# Reshaping a nanobody against a Marinomonas HPt domain

The starting design is a 126-residue nanobody that sits against the helices of an HPt domain-containing protein from Marinomonas.

Target sequence: MFEVKVFDNTDYESRLACNHDLMVLVAGEFIKEASGLLETLKAYMTNQDWQNVALVVHRLKGAGLEVSGHRFCRLIDEVEVLVERHKIDALPKHLTVLLDEFETLVLALNQEILR

Starting nanobody: EVQLVESGGGLVQPGGSLRLSCAASGRTFSLYSMAWFRQAPGQEREFVAGIGPSGRLTLYADSVRGRFTNSRDNSKNTLYLQMNSLRAEDTAVYYCAASSLLGAITKPSEFNYAYWGQGTLVTVSS

The predicted pose of the binder on its target:
């Protein structure tokens, strides 16, 4: 089984034409946007607002792709499937894992891009 | 509101081991990032170890890396710190702390943690 990278720096550099200032800007905007979306996701899950959970999860996917956070995006794919199939009982555990993965991605971005 | 209670402190010889526990009361323990801090007499409170909501992400201060293991059991609302190869400089009051803020464990500042236990004393002495 292949190990999925937390953050694909090569893909990120390629897509942003090796523009380090832009890479810093996009990483910073990701951290701000994804943090807010995750807080919103927690609220929608608490209120059982599954339509808005699906919308927020879709937005999180787009944000994660912008920073080449492939492992984060794979976990988001799992959450999307659970929402589509109404597997509500499994969502809380997947949320805890997604929160940990977000912090892992932020750490990688801070170490490789924002430092 | 979350209440945290540490236990497991005591007197131990250098080279010994001790396991601290932090029992949490509250419905959302699994959504909190958790950390251990410690404070020796006359010193500032310092970060020891952090752990994310699922327990998959753990971070350690350099002074304890390789000797301490932070873990959590969300089914029991409990945080653990296994301390091995204890040294005199590990003597301190150890505090359990919780934060709902994203980024709390990757930027370990006591000011990012809203909830604190009362502390448990660990004394490492011959």
């Amino acid at each position: 089984m292949f190990e999925v990278k937390v953050f694909d720096n090569t893909d990120y550099e390629s897509r942003l034409a090796c523009n380090h200032d832009l890479m810093v800007l996009v990483a910073g905007e990701f951290i701000k946007e994804a943090s807010g979306l995750l807080e919103t996701l927690k609220a929608y899950m608490t209120n059982q607002d599954w339509q808005n959970v699906a919308l927020v999860v879709h937005r999180l996917k787009g944000a994660g792709l912008e920073v080449s956070g492939h492992r984060f995006c794979r976990l988001i794919d799992e959450v999307e499937v659970l929402v589509e199939r109404h597997k509500i009982d499994a969502l809380p555990k997947h949320l805890t894992v997604l929160l940990d993965e977000f912090e892992t991605l932020v750490l990688a971005l801070n170490q490789e891009i924002l430092r | 509101e979350v209440q945290l209670v540490e236990s497991g402190g005591g007197l131990v010889q250098p080279g010994g081991s001790l396991r601290l526990s932090c029992a949490a009361s509250g419905r959302t323990f699994s959504l909190y990032s958790m950390a251990w801090f410690r404070q020796a007499p006359g010193q500032e409170r310092e970060f020891v170890a952090g752990i994310g909501p699922s327990g998959r992400l753990t971070l350690y201060a350099d002074s304890v890396r390789g000797r301490f293991t932070n873990s959590r059991d969300n089914s029991k609302n409990t945080l653990y710190l296994q301390m091995n190869s204890l040294r005199a400089e590990d003597t301190a009051v150890y505090y359990c702390a919780a934060s709902s803020l994203l980024g709390a464990i990757t930027k370990p500042s006591e000011f990012n943690y809203a909830y604190w236990g009362q502390g448990t004393l660990v004394t490492v002495s011959s």

Residues are numbered sequentially along each chain, without an antibody numbering scheme. In CDR1, L31 rests on target L95. CDR2 lays P53 against target T96 and L99, while residues 54 to 57 hydrogen-bond to target D100. In CDR3, L102 meets target S35, L38 and F102, G103 makes a backbone hydrogen bond with target E103, and T106 touches target L107.

All structures and binding effects here are computed, and none has been tested experimentally. Each variant is built on and compared with the working design, the best so far.

## The CDR loops on the helical face

L31M+G52H+S100D+L102A ranks far below the starting design and yields no reliable placement on the target. Alanine would shorten the side chain that meets target L38 and F102, and aspartate would bring a like charge near target E39, though neither cause is established.

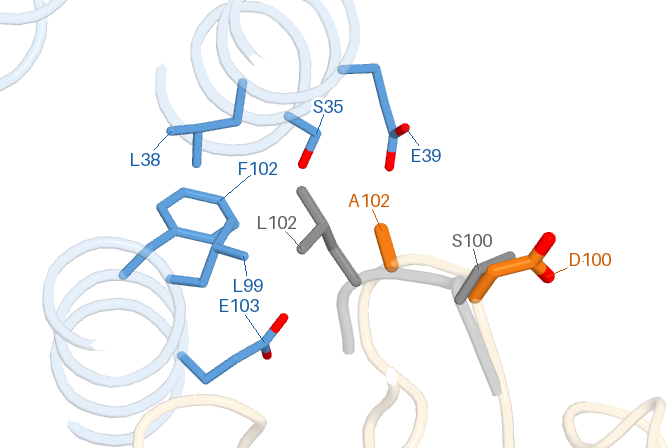
L102A and S100D overlaid on the earlier pose near target L38, E39 and F102, with old side chains gray, new ones orange and target residues blue. The close-ups each come from a single predicted structure, whose polar contacts are dashed; a bond that most other predictions lack is treated as absent in the text.

R56S+T106V+F111S+N112S is predicted to bind much more weakly, and its position is also uncertain. Binder R56 and T106 had touched target V97 and L107, respectively. Binder F111 and N112 had no lasting contact but might support the shape of CDR3.

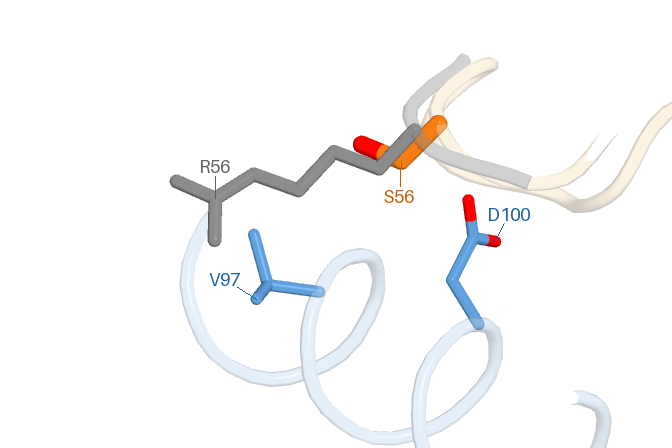
R56S beside target V97 and D100.

L31W+S100F is predicted to bind more tightly and becomes the working design. Where leucine met only target L95, tryptophan spreads across target K42, M45, P92, L95 and L99 and hydrogen-bonds to T96. In CDR3, phenylalanine replaces a glancing serine and lies against target K42 and A43. Both new residues form backbone hydrogen bonds with that lysine.

The rings plausibly bury more nonpolar surface, including the lysine's hydrocarbon stem. The pose also shifts, giving binder S30 a hydrogen bond to target T96 and linking binder S54 to target E103.

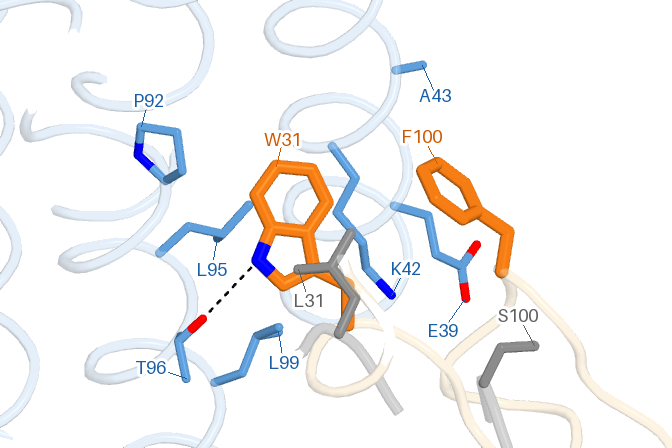
L31W and S100F among target K42, A43, P92, L95 and L99.

## Around target D100 and E103

S30L+S54R scores far below the working design, with no dependable pose. Both edits remove small hydroxyl side chains, which probably suit the hydrogen bonds to target T96, D100 and E103.

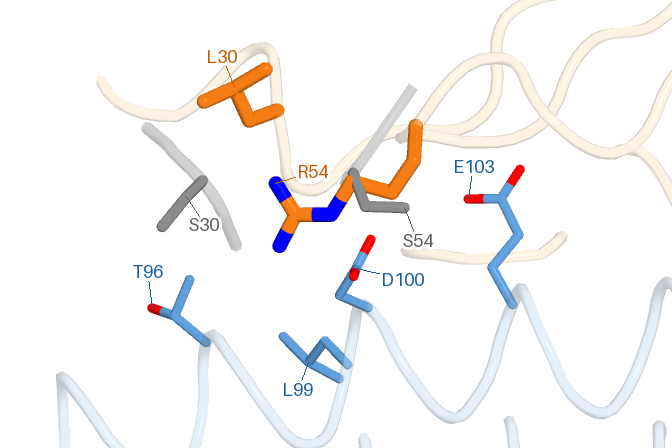
S54R and S30L near target T96, D100 and E103.

R56K+L101A ranks higher and is carried forward. Lysine keeps arginine's salt bridge to target D100 and its hydrogen bonds to E103 and T104. Alanine largely withdraws from target E39, which also loses backbone hydrogen bonds with CDR3, while binder P53 regains target L99. These contacts do not clearly explain the gain.

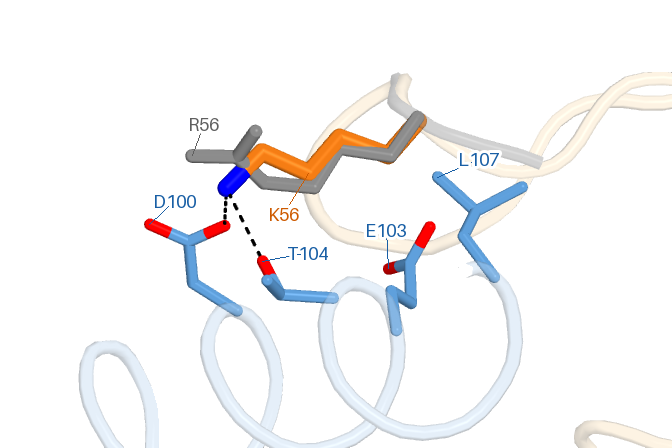
R56K with target D100, E103 and T104.

P53A+L57I is expected to be a much weaker binder. Alanine trades proline's packing against target L99 for a backbone hydrogen bond with E103. Isoleucine still touches target E103, V106 and L107 but lacks leucine's backbone bond. Losing the rigid proline ring may loosen CDR2.

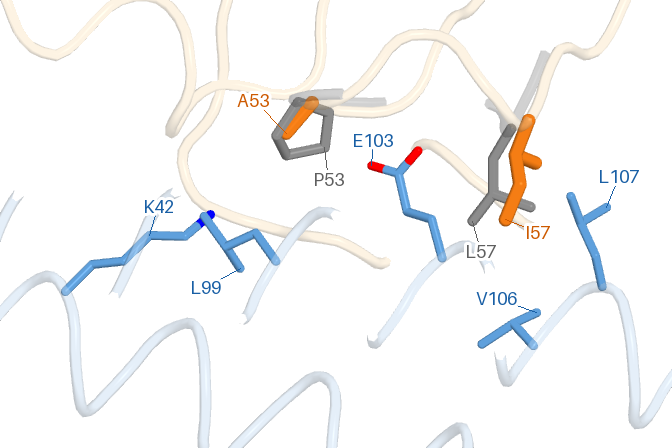
L57I and P53A beside target L99, E103, V106 and L107.

G55R+F100I ranks far lower and cannot be placed with confidence. Arginine may strain CDR2 where glycine only grazed target E103, and branched isoleucine may cover target K42 less well than a flat ring.

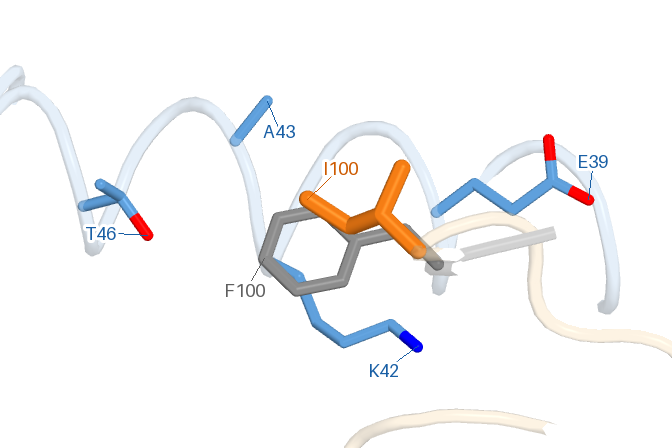
F100I near target E39, K42 and A43.

## CDR3 and the neighboring loops

L57I+S99T+G103L+I105D scores above the working design and replaces it. Binder D105 reaches target K32 and S35, where isoleucine made no stable contact, perhaps helped by the lysine's positive charge. Unedited binder A104 now settles against target F102 and V106. Binder I57 keeps leucine's packing partners without its backbone bond, while T99 and L103 have no persistent target contact.

L57I is evidently tolerated in this company, which hints that P53A caused the earlier loss.

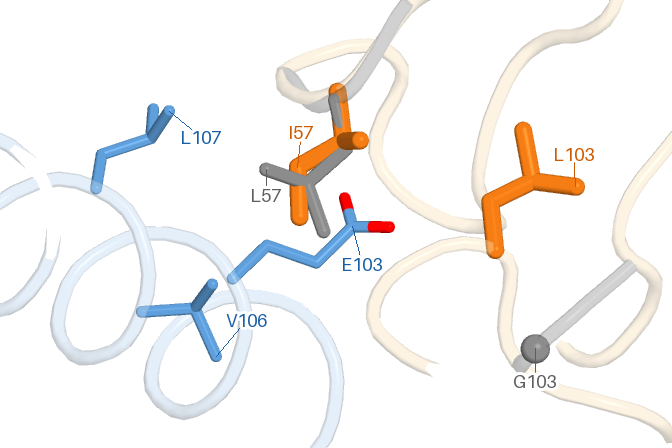
L57I and G103L with target E103, V106 and L107.

With S30G+G52S+G55R+I57V, predicted binding is much weaker. Glycine gives up the hydrogen bond to target T96, and the shorter valine no longer reaches target V106 and L107. Binder S52 gains a hydrogen bond to target E103, apparently too little compensation.

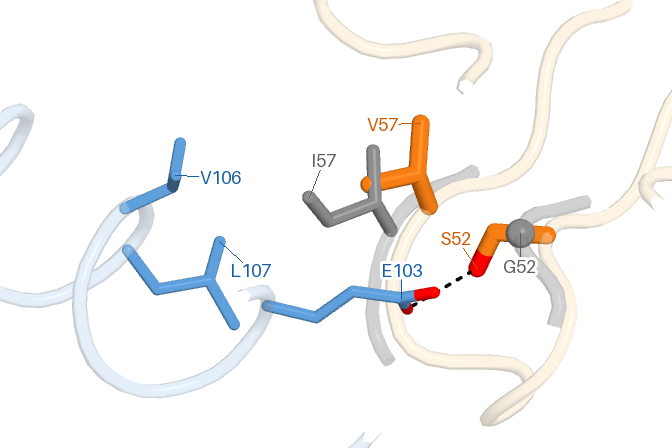
I57V and G52S near target E103, V106 and L107.

W31F+G52S ranks far lower. Phenylalanine retains target K42, P92 and L95 but loses M45 and L99. It also lacks the ring NH with which tryptophan can bond to the backbone of target P92. Binder S52 again bonds to target E103 while binder K56 loses its backbone bond there, so the serine may be competing with an existing interaction.

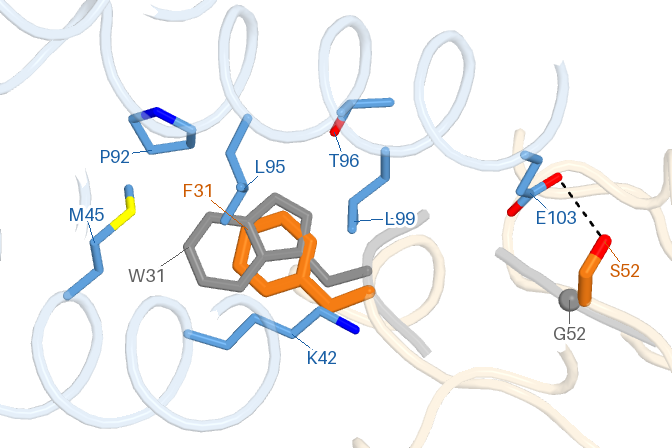
W31F and G52S among target K42, M45, P92, L99 and E103.

S54Y+G55R+F100E+D105Y is expected to be a far weaker binder, and no trustworthy pose emerges. Bulky residues may crowd CDR2 near target D100 and E103. CDR3 also gives up both its ring beside target K42 and its negative charge beside target K32.

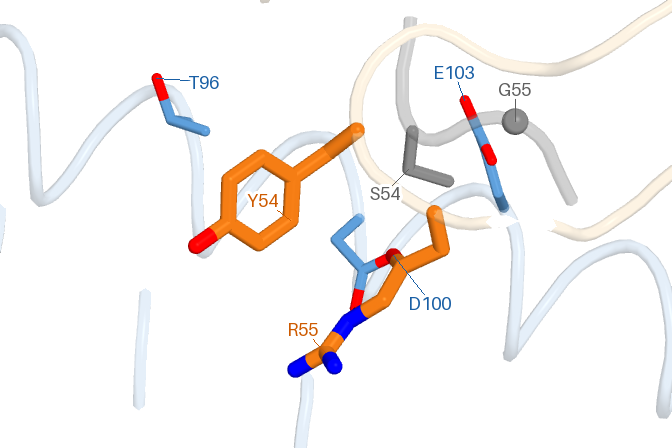
S54Y and G55R beside target T96, D100 and E103.

## The surface from target K42 to L107

G52S+F100S scores below the working design. Binder S100 hydrogen-bonds to target E39 and K42 but loses the ring's packing. The pose shifts, binder S52 and S54 bond to target D100, and binder K56 loses its salt bridge. Exposed hydrogen bonds compete with water, so they may repay little of what is lost.

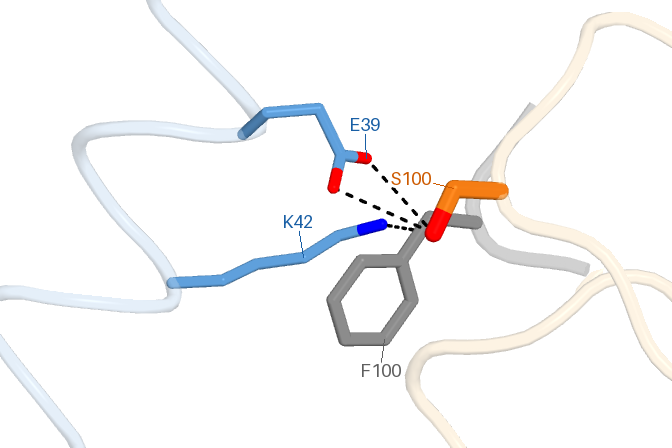
F100S near target E39 and K42, with the old binder overlaid on the new pose.

S30A+P53F+I57V+D105E is predicted to bind more weakly. Phenylalanine still covers target L99, but alanine drops the hydrogen bond to target T96 and valine retains only target L107. Glutamate meets target I31 instead of K32 and S35. Even conservative edits can change which residues a side chain reaches.

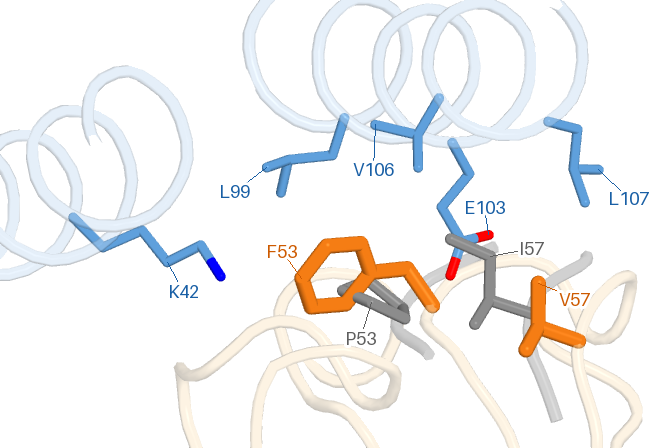
P53F and I57V with target L99, E103, V106 and L107.

S30Y+G52Y ranks far lower, and the nanobody adopts a different pose. Binder Y30 exchanges serine's hydrogen bond for packing against target P92, L95 and T96, while binder Y52 presses on target D100 and E103. The earlier arrangement may have no room for these rings.

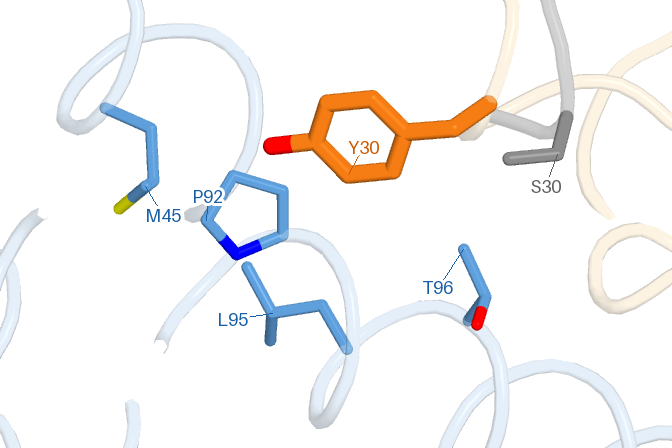
S30Y beside target M45, P92, L95 and T96.

G52S+S54A+K56R+F100L is expected to be a weaker binder. Leucine preserves the contacts with target K42, but the pose shifts. Binder residues 54 and 56 lose their hydrogen bonds to target E103 and make backbone bonds with D100, without the salt bridge. This resembles the starting arrangement of CDR2, which may be less favorable.

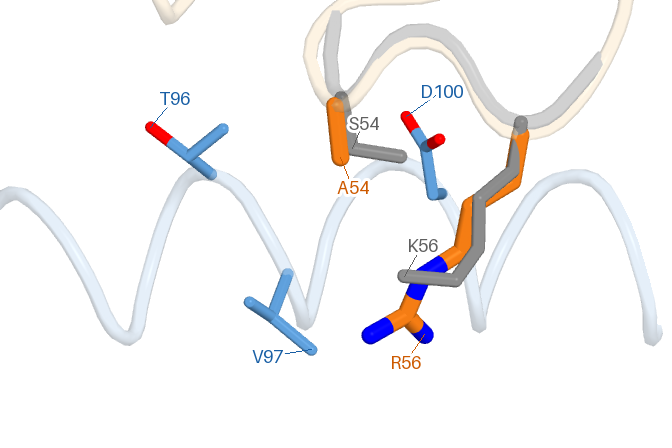
K56R and S54A near target T96, V97 and D100, with the old binder overlaid on the new pose.

## Charged residues across the interface

S54R+F100E scores far below the working design. Arginine gains a salt bridge to target D100 but loses serine's side-chain bond to E103. Glutamate keeps the backbone bond with target K42 without the ring's packing, and binder W31 loses target M45 and its bond to P92. Pairing opposite charges does not seem to replace a close fit.

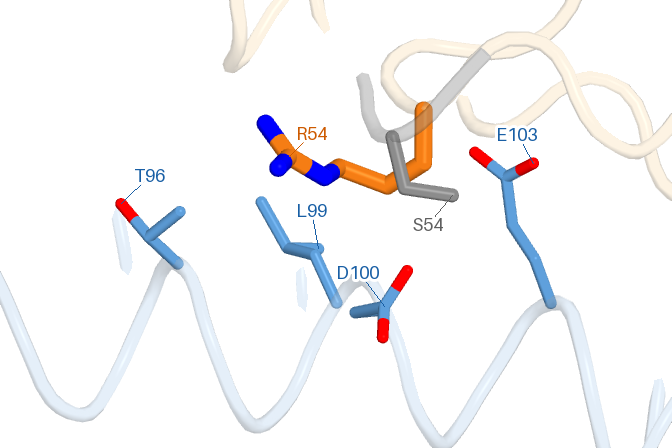
S54R among target L99, D100 and E103.

Much weaker binding is predicted for G52K+P53D+A104K+D105E, which has no well-defined pose. Binder P53 had rested on target L99, and binder A104 on target F102 and V106. Placing charges against those nonpolar surfaces is probably costly.

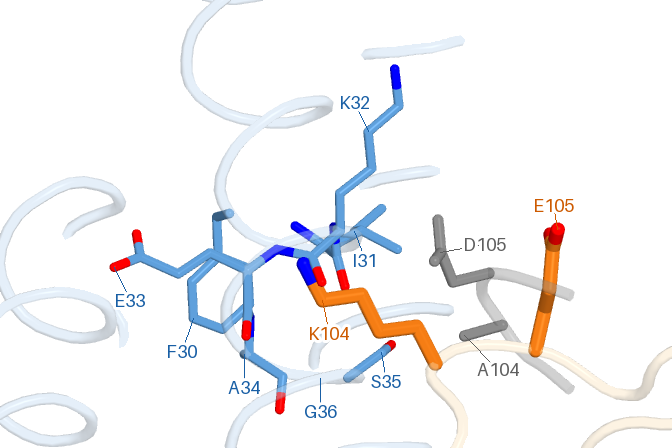
A104K and D105E overlaid on the earlier pose near target I31, K32 and S35.

S54R+K56R+F100E+F111S ranks far lower. Both arginines form salt bridges with target D100, but in the shifted pose binder R56 approaches target R71 and binder E100 approaches target E39. These like-charge pairs may contribute, along with lost packing at target S35, L99 and V106. Binder residue 111 still makes no lasting contact.

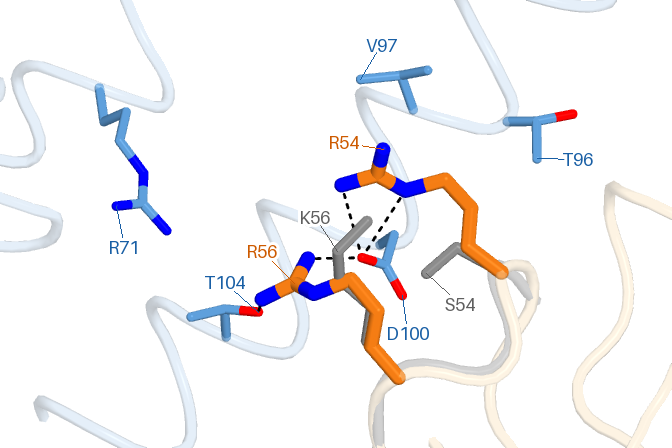
K56R and S54R near target R71, D100 and T104, with the old binder overlaid on the new pose.

## The whole interface

The best design carries L31W+R56K+L57I+S99T+S100F+L101A+G103L+I105D. It ranks far above the start, and its interface is modeled with confidence.

Final nanobody: EVQLVESGGGLVQPGGSLRLSCAASGRTFSWYSMAWFRQAPGQEREFVAGIGPSGKITLYADSVRGRFTNSRDNSKNTLYLQMNSLRAEDTAVYYCAATFALLADTKPSEFNYAYWGQGTLVTVSS

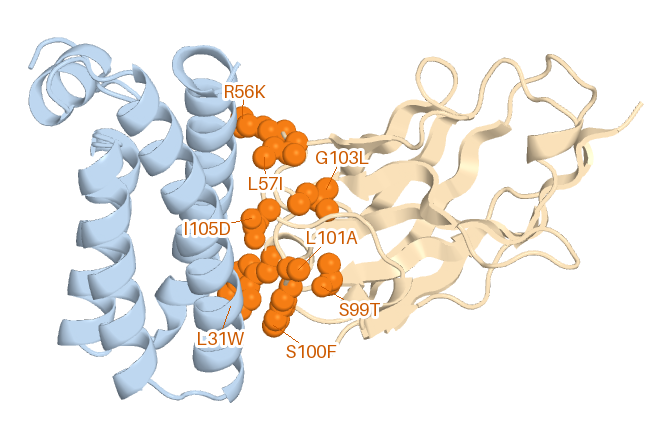
The final complex, with the target pale blue, the binder pale orange and side chains that differ from the start as orange spheres.

Because every variant combines edits, preferences at single positions are inferences. The predictions favor aromatic side chains around target K42: tryptophan at binder 31, which extends to target M45, P92, L95 and L99, and phenylalanine at binder 100. Beside them, a serine at binder 30 supplies a hydrogen bond to target T96.

In CDR2, they favor a compact turn that keeps G52 and G55, with P53 on target L99. Binder S54 and K56 provide a small hydroxyl and a positive charge for target E103 and D100, and I57 is long enough to reach target V106 and L107. In CDR3, nonpolar L102 and A104 cover the patch around target F102, while a short acidic side chain at 105 sits by target K32.

The predictions disfavor combinations that enlarge binder 52, 54 or 55, shrink 57 to valine, remove the large rings at 31 or 100, or put charges against nonpolar patches. An added hydrogen bond or salt bridge is not expected to pay for disrupted packing.